Q: What are the two sequences?

A: The target, a DUF2141 domain-containing protein from Luminiphilus syltensis: MANAALSEVEYAIEVNVTGAEPENGQMLISLFNASEDFLVTPLVQTIVPVDEQGNVSSSLGSHPPGYYAIAVVYDINKNGELDTGWFGIPKEEIGVSNNAKGRFGPSKWNDARFLLTDAPVKMEIQLAKAVP

The starting design, an 85-residue minibinder: MNFILGLNPPRTEEGRRYLRYAARLFDDLNDNPRGPRRQLRRIRRELREALRRLRRRPDPDRDAIRGVENAIFQAEYHLRELDRD

Predicted complex (target, then binder):
Amino acid sequence: MANAALSEVEYAIEVNVTGAEPENGQMLISLFNASEDFLVTPLVQTIVPVDEQGNVSSSLGSHPPGYYAIAVVYDINKNGELDTGWFGIPKEEIGVSNNAKGRFGPSKWNDARFLLTDAPVKMEIQLAKAVP
Amino acid sequence: MNFILGLNPPRTEEGRRYLRYAARLFDDLNDNPRGPRRQLRRIRRELREALRRLRRRPDPDRDAIRGVENAIFQAEYHLRELDRD
């Protein structure tokens, strides 16, 4: 029986993250739905342990059609916070949808965004160091 | 880069505005990287001012402060890397 949501059709967003150490740490995954919120205020945030292959797969729920972006942080020490290194640089490895990168700072929304239209989306994200 | 991505988003609209501004400054640099040392020095200067204002609020937004601190460190890192070249 169809319920309440007939005014809005939603589709699943799923993510696969690669490049972590097997069975070590957790992945902090954030979903964004607007350029002004990108990398500041997630719509959805979840934490998933790294599996036996160094991977994470997670559902980010179902959402209406539109543009979205995903950022992931590999939290190896499971403290739920970004650790800073000896120059204040985050030690964690990071991934962004479309494997977007910024040369001098964060990825841009326009490079990271993907379009959700009329089917579920599965995004593949590879971890990389926050700075080279 | 992940220095602005907060596990704890800023609680205040002011804090969120400062982080969005920091992100825009880096976006502009990445879009037009001519004279990156001069642009990075400007970013550092503006973010240091933002940090000073955030810290002086009666109830400082600690998540915003951390985000701006991370942005300043990123600018300083890239300035140092450019100076080594």

Q: Where does the binder sit?

A: Its N-terminal loop lies against target residues including Leu28, Leu39, Ile94 and Val131, while its three helices gather around the target loop containing Phe104. All structures and binding changes here are computed, not measured.

Q: The first round tries p.Pro9Leu, in the binder's N-terminal loop, where proline rests on the target's Thr41 and Pro42. Is binding predicted to improve?

A: No, it is predicted to regress. Leucine keeps Thr41 but loses Pro42, although binder Phe73 gains target Phe87. Proline's rigid ring may hold this stretch in a shape that fits.

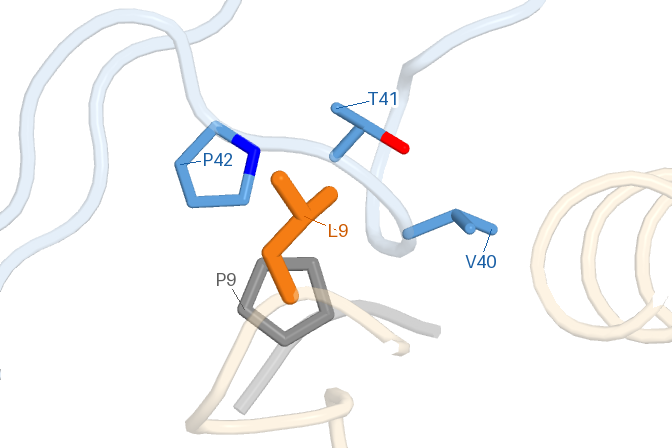
Position 9 in p.Pro9Leu beside target Val40, Thr41 and Pro42, with the old side chain gray, the new one orange and target residues blue. Only one of the repeated predictions is pictured each time, with dashes for its possible hydrogen bonds; the discussion ignores those that don't recur across predictions.

Q: In p.Asp85Asn, the binder's last residue changes, one with no stable target contact. True or false: predicted binding falls below that of the best design so far.

A: False; it stays about level. Asparagine makes no lasting contact either, so the charge here probably matters little. The starting design stays.

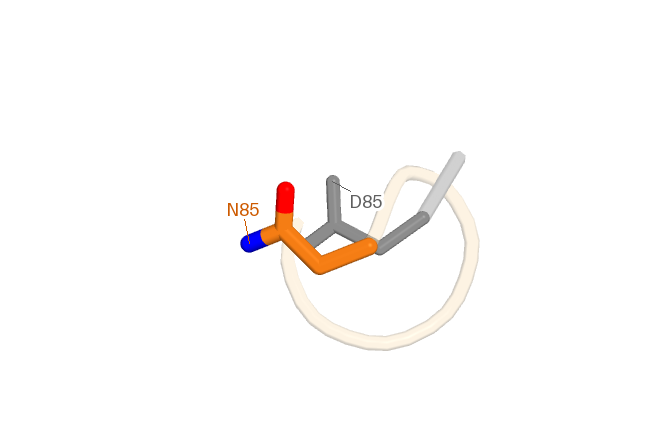
The site of p.Asp85Asn, with no target residue near enough to draw.

Q: Binder Leu29, in helix 1, packs against target Phe104, which binder Pro33, in a loop, only grazes. Do p.Leu29Trp and p.Pro33Met together compromise predicted recognition?

A: Yes, severely. The binder can no longer be placed with confidence, so there are no contacts to interpret. Crowding by tryptophan or a loosened loop could be responsible.

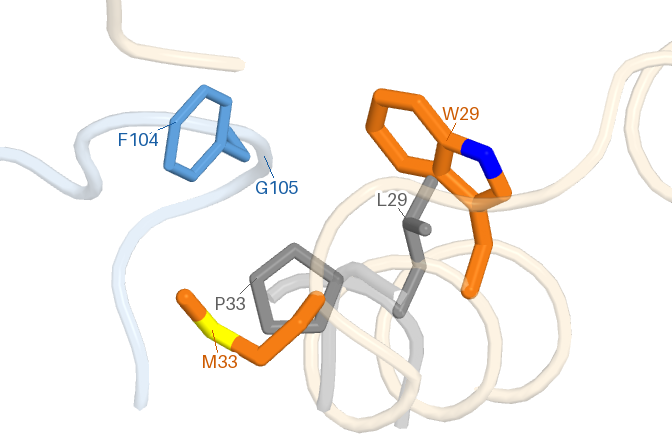
Mutations p.Leu29Trp and p.Pro33Met near target Phe104 and Gly105.

Q: Binder Leu5, in the N-terminal loop, touches target Leu39, and binder Tyr77, in helix 3, touches target Val131. Does combining p.Leu5Phe and p.Tyr77Trp improve modelled binding?

A: Yes, and both mutations are carried forward. Phe5 spans the target's Leu39 and Val40, while Trp77 keeps Val131. Broader rings plausibly cover more hydrophobic surface, though neither mutation can take the credit alone.

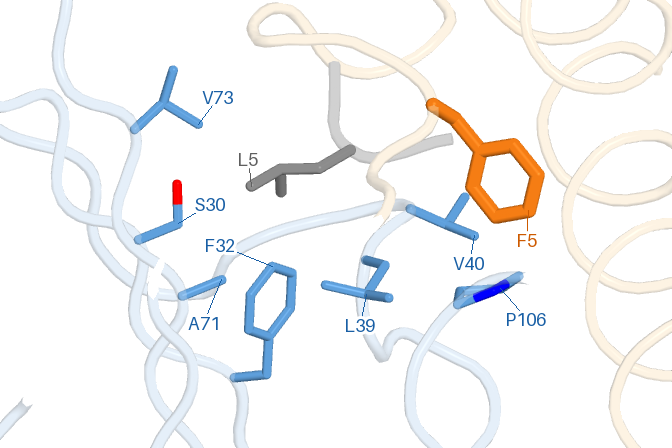
Mutation p.Leu5Phe among target residues including Phe32, Leu39, Val40 and Pro106.

Q: Then p.Phe5Trp enlarges that binder ring on target Leu39 and Val40. True or false: it is expected to bind less well than the best design so far.

A: True, so Phe5 stays. Tryptophan holds Leu39 but trades Val40 for the target's Pro106. Phenylalanine seems to be about the size this patch accommodates.

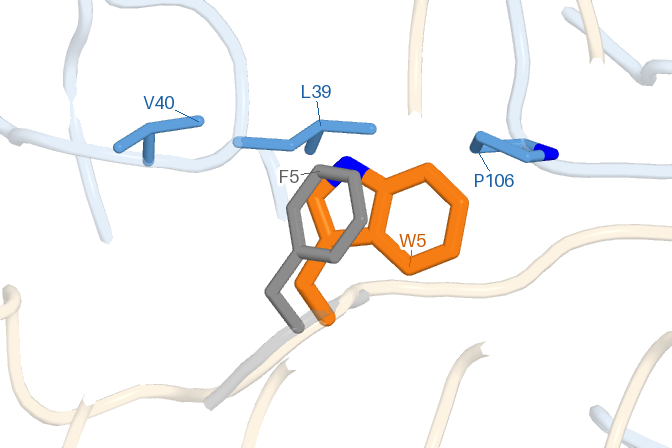
Mutation p.Phe5Trp with target Leu39, Val40 and Pro106.

Q: Binder Asn70, in helix 3, lies against target Phe87. Does p.Asn70Trp compromise recognition in the prediction?

A: Yes. Tryptophan meets the target's Thr84 and Pro90 instead, and binder His78 switches its hydrogen bond from the backbone of target Phe104 to Gly105. The bulky ring may nudge the helix out of place.

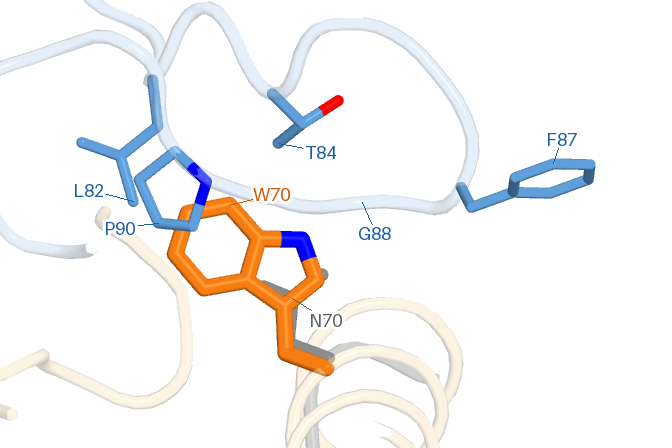
Mutation p.Asn70Trp near target Thr84, Phe87 and Pro90.

Q: Binder Met1 touches target Ala130 and Val131 and forms a backbone hydrogen bond with Gly102. Is p.Met1Leu, paired with p.Asn70Asp beside target Phe87, a predicted improvement?

A: No, a regression. Leu1 preserves methionine's contacts, but Asp70 only brushes target Thr84. Despite gains elsewhere, binder Phe5 loses target Leu39 and Val40. A charge may suit the Phe87 neighborhood poorly, but the two effects cannot be separated.

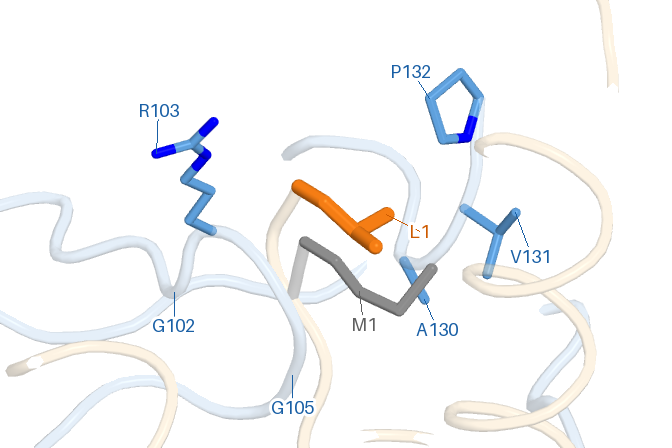
Mutation p.Met1Leu with target Gly102, Ala130 and Val131.

Q: Binder Asn2 packs against target Ile94 and hydrogen-bonds to the Ile94 and Ala130 backbones. Binder Phe26, in helix 1, covers target Phe104, Gly105 and Pro106. True or false: p.Asn2Tyr with p.Phe26Met lowers predicted binding.

A: True, by a wide margin. Tyr2 reaches further target residues, including Val96 and Asn99, but drops the Ile94 hydrogen bond. Met26 retains only Pro106, and binder Leu40 leaves Phe104. The new contacts apparently cannot make up for those lost.

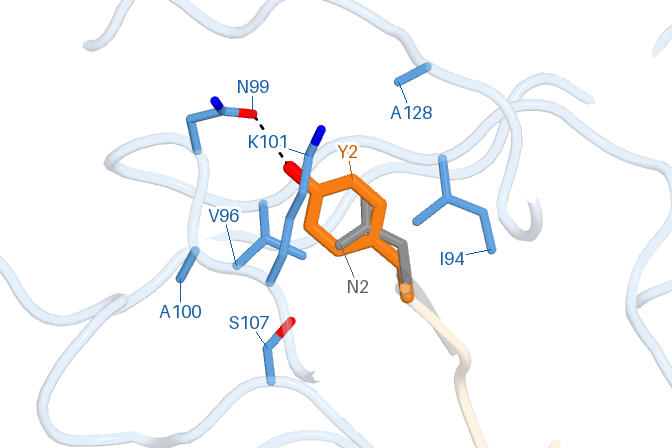
Mutation p.Asn2Tyr near target Ile94, Val96, Asn99 and Lys101.

Q: In helix 3, binder Trp77 touches target Val131, while His78 packs against target Phe104 and hydrogen-bonds to its backbone. Do p.Trp77Leu and p.His78Met compromise modelled recognition?

A: Yes, greatly. Leu77 hardly reaches target Ile89, Met78 touches Phe104 without the hydrogen bond, and binder Leu40 loses Phe104. Both the missing ring surface and the missing bond could contribute.

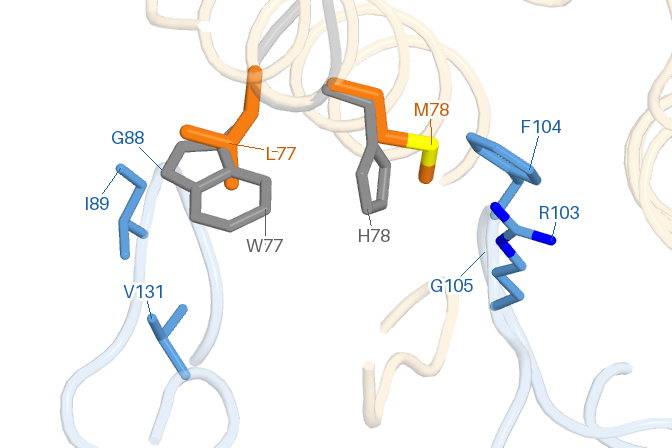
Mutations p.Trp77Leu and p.His78Met with target Ile89, Phe104 and Val131.

Q: Binder Phe5 rests on target Leu39 and Val40, and binder Pro9 on target Thr41 and Pro42. Is p.Phe5Met with p.Pro9Ala expected to improve binding?

A: No, a large regression is predicted. Met5 keeps only Leu39, and Ala9 only Thr41. Removing both rings probably leaves this surface less well covered.

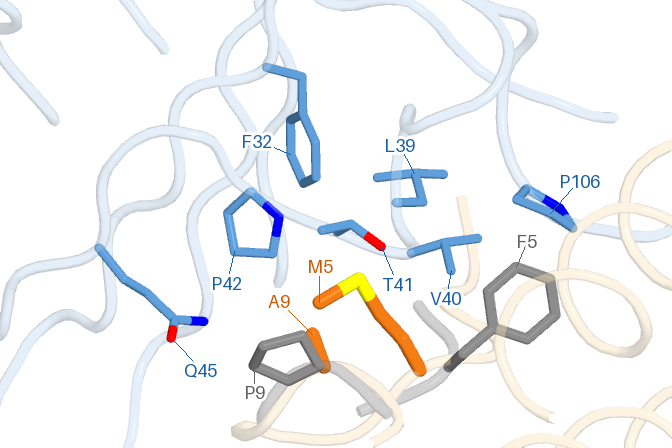
Mutations p.Phe5Met and p.Pro9Ala along target Leu39, Val40, Thr41 and Pro42.

Q: Next, p.Phe3Met replaces a binder loop residue on target Gly105 and Pro106, while p.Pro9Ile replaces the one on Thr41 and Pro42. True or false: predicted binding weakens.

A: True. Met3 moves to the target's Ala130 and Val131, Ile9 keeps only Pro42, and binder Phe5 loses Leu39 and Val40. Either mutation may unseat the loop.

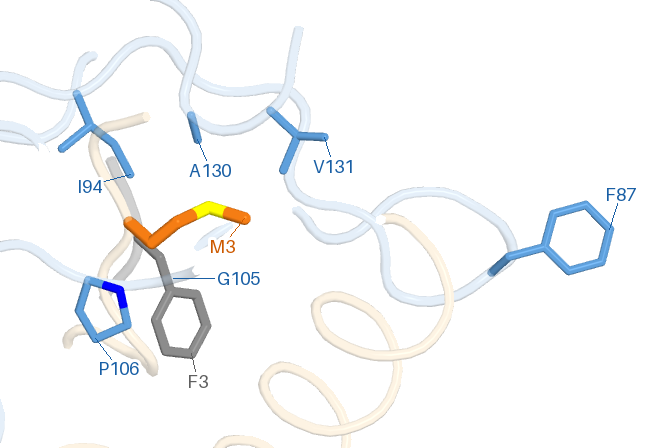
Mutation p.Phe3Met with target Gly105, Pro106, Ala130 and Val131.

Q: Binder Glu69, in helix 3, skims target Phe87. Does p.Glu69Tyr compromise predicted recognition?

A: No, it is essentially unaffected, and the mutation is not kept. Tyrosine finds no stable partner, suggesting that this position lies at the fringe of the interface.

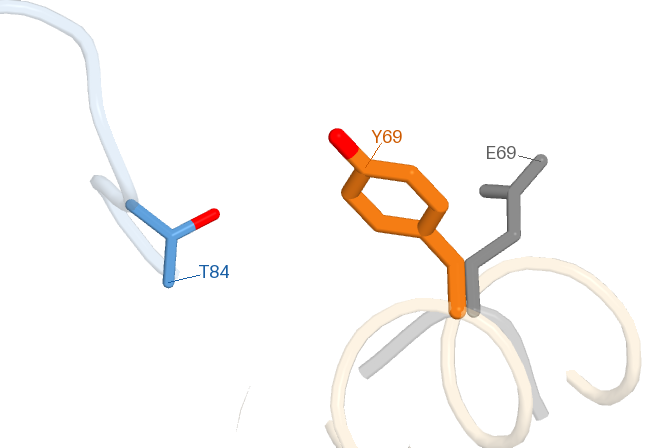
Mutation p.Glu69Tyr near target Thr84.

Q: Binder Phe5 touches target Leu39 and Val40, and binder Leu19, in helix 1, also touches Val40. Do p.Phe5Asp and p.Leu19Asp improve computed binding?

A: No, it falls steeply, and the binder shifts on the target. Asp5 just grazes target Gly80 and Leu82, while Asp19 ends up against Phe87. Carboxylates are costly to bury, which probably drives them from the hydrophobic patch.

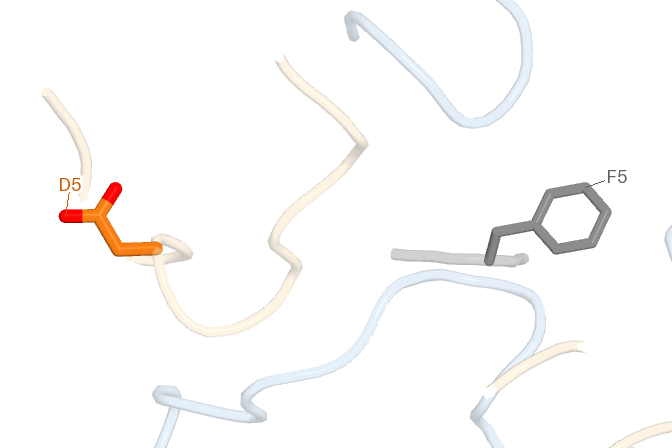
Mutation p.Phe5Asp, with the old binder overlaid on the new pose and no target residue near enough to draw.

Q: Binder Leu7, in the N-terminal loop, touches target Leu28, Val73, Gly80, Glu81 and Leu82, and its backbone hydrogen-bonds to Gln45. True or false: with p.Leu7Phe, modelled binding is weaker.

A: False; it is predicted to bind better, and Phe7 joins the best design so far. The hydrogen bond persists, and the ring lies against target Leu28, Ile29, Gln45 and Ile47. A flat hydrophobic side chain seems to suit these strands.

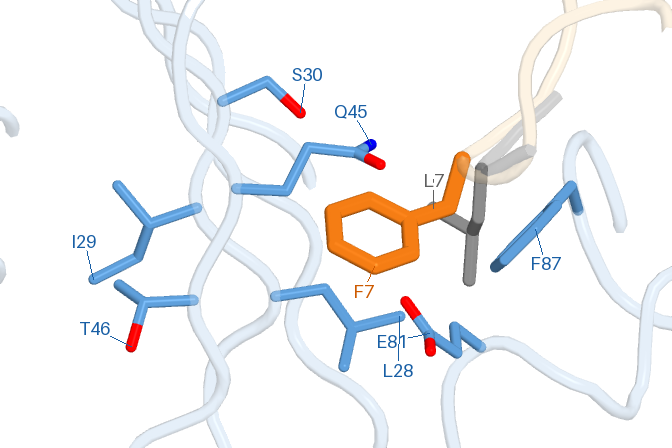
Mutation p.Leu7Phe with target residues including Leu28, Ile29 and Gln45.

Q: Now p.Phe5Asp, on target Leu39 and Val40, comes with p.Arg66Glu, at a binder helix 3 position lacking stable target contact. Is predicted recognition compromised?

A: Yes, heavily. The binder shifts, and neither new residue holds on to the target. Binder Asn2 and His78 lose their hydrogen bonds to the target's Ile94 and Phe104 backbones. Asp5 is the likelier cause, given its earlier showing, though it never appears alone.

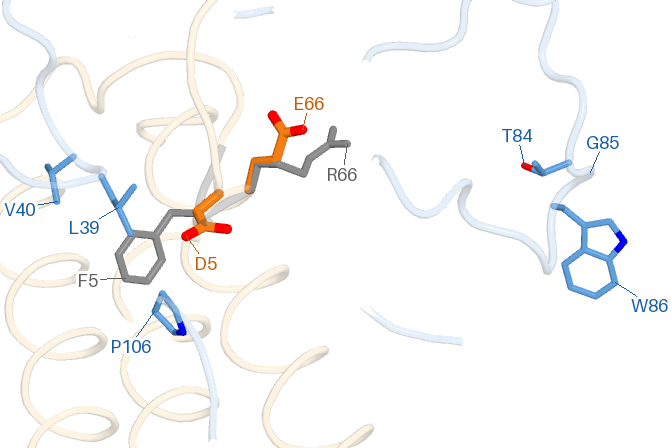
Mutations p.Phe5Asp and p.Arg66Glu with target residues including Leu39, Val40 and Trp86.

Q: Binder Asn30, in helix 1, hydrogen-bonds to the backbone of target Phe104. Does p.Asn30Asp improve predicted binding?

A: Yes, and it is carried forward. Asp30 bonds to the backbone of target Arg103, Phe104 and Gly105, and binder Gln74 gains a bond to the Phe104 backbone. The loop probably offers backbone NH groups, which a carboxylate accepts bonds from more strongly than an amide does.

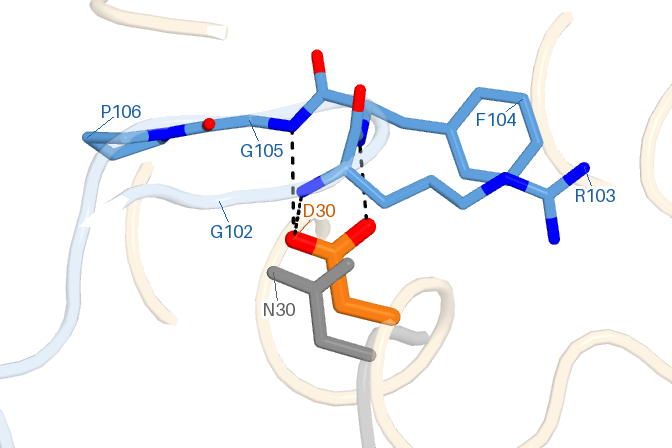
Mutation p.Asn30Asp beside the target loop from Gly102 to Pro106.

Q: Binder His78 packs against target Phe104 and hydrogen-bonds to its backbone. True or false: p.His78Tyr is expected to bind less well than the best design so far.

A: True, far less well. Tyrosine keeps the packing but loses the bond, as methionine did, and binder Asn2 loses its bond to target Ile94. Histidine's ring nitrogen seems to sit where a more distant hydroxyl cannot substitute.

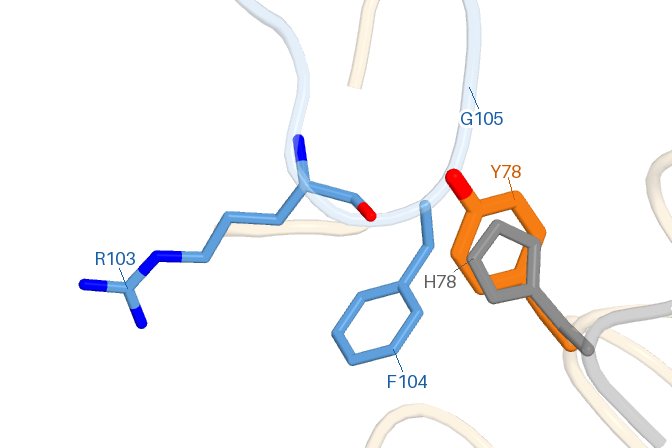
Mutation p.His78Tyr with target Arg103, Phe104 and Gly105.

Q: Binder Leu40, in helix 2, also touches target Phe104. Does p.Leu40Phe compromise modelled recognition?

A: Yes, so leucine stays. The new ring touches Phe104, but binder Phe26 and Pro36 no longer do. The larger side chain probably crowds the pocket they share.

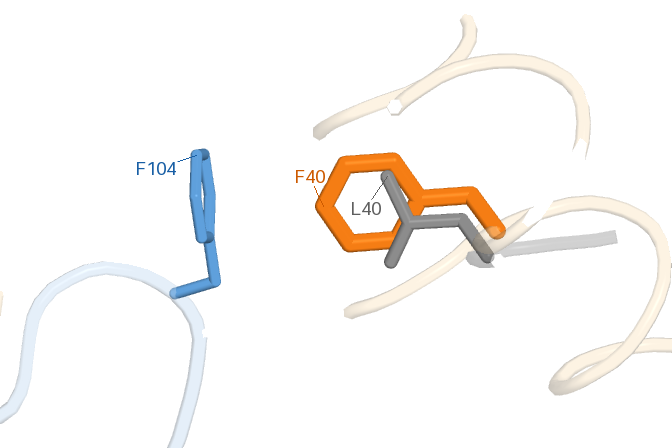
Mutation p.Leu40Phe against target Phe104.

Q: Which design comes out best overall?

A: The one carrying p.Leu5Phe, p.Leu7Phe, p.Asn30Asp and p.Tyr77Trp. It is predicted to bind far better than the start, with a confidently modelled interface.

Its sequence: MNFIFGFNPPRTEEGRRYLRYAARLFDDLDDNPRGPRRQLRRIRRELREALRRLRRRPDPDRDAIRGVENAIFQAEWHLRELDRD

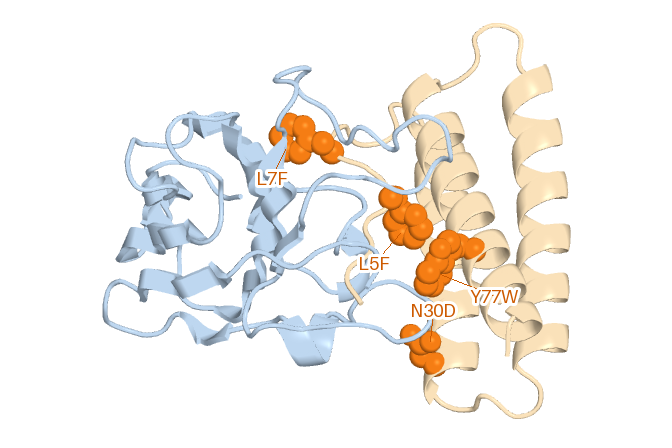
The final complex, with the target pale blue, the binder pale orange and side chains that differ from the start as orange spheres.

Q: What does this target want from a binder?

A: The predictions favor enclosing target Phe104 with binder Phe26, Leu29, Pro36 and Leu40, while Asp30, Gln74 and His78 hydrogen-bond to the backbone of its loop. In the binder's N-terminal loop, they favor phenylalanine at position 5 on target Leu39, phenylalanine at 7 on Leu28 and Ile47, and proline at 9 by Pro42. Binder Asn2, Phe3 and Trp77 also look worth keeping, though the evidence comes from paired mutations.

The predictions disfavor extra bulk at binder positions 5, 40 and 70, acidic side chains facing target Leu39 and Val40, and replacements for His78 that give up its hydrogen bond. The changes tried at binder positions 69 and 85 make little predicted difference.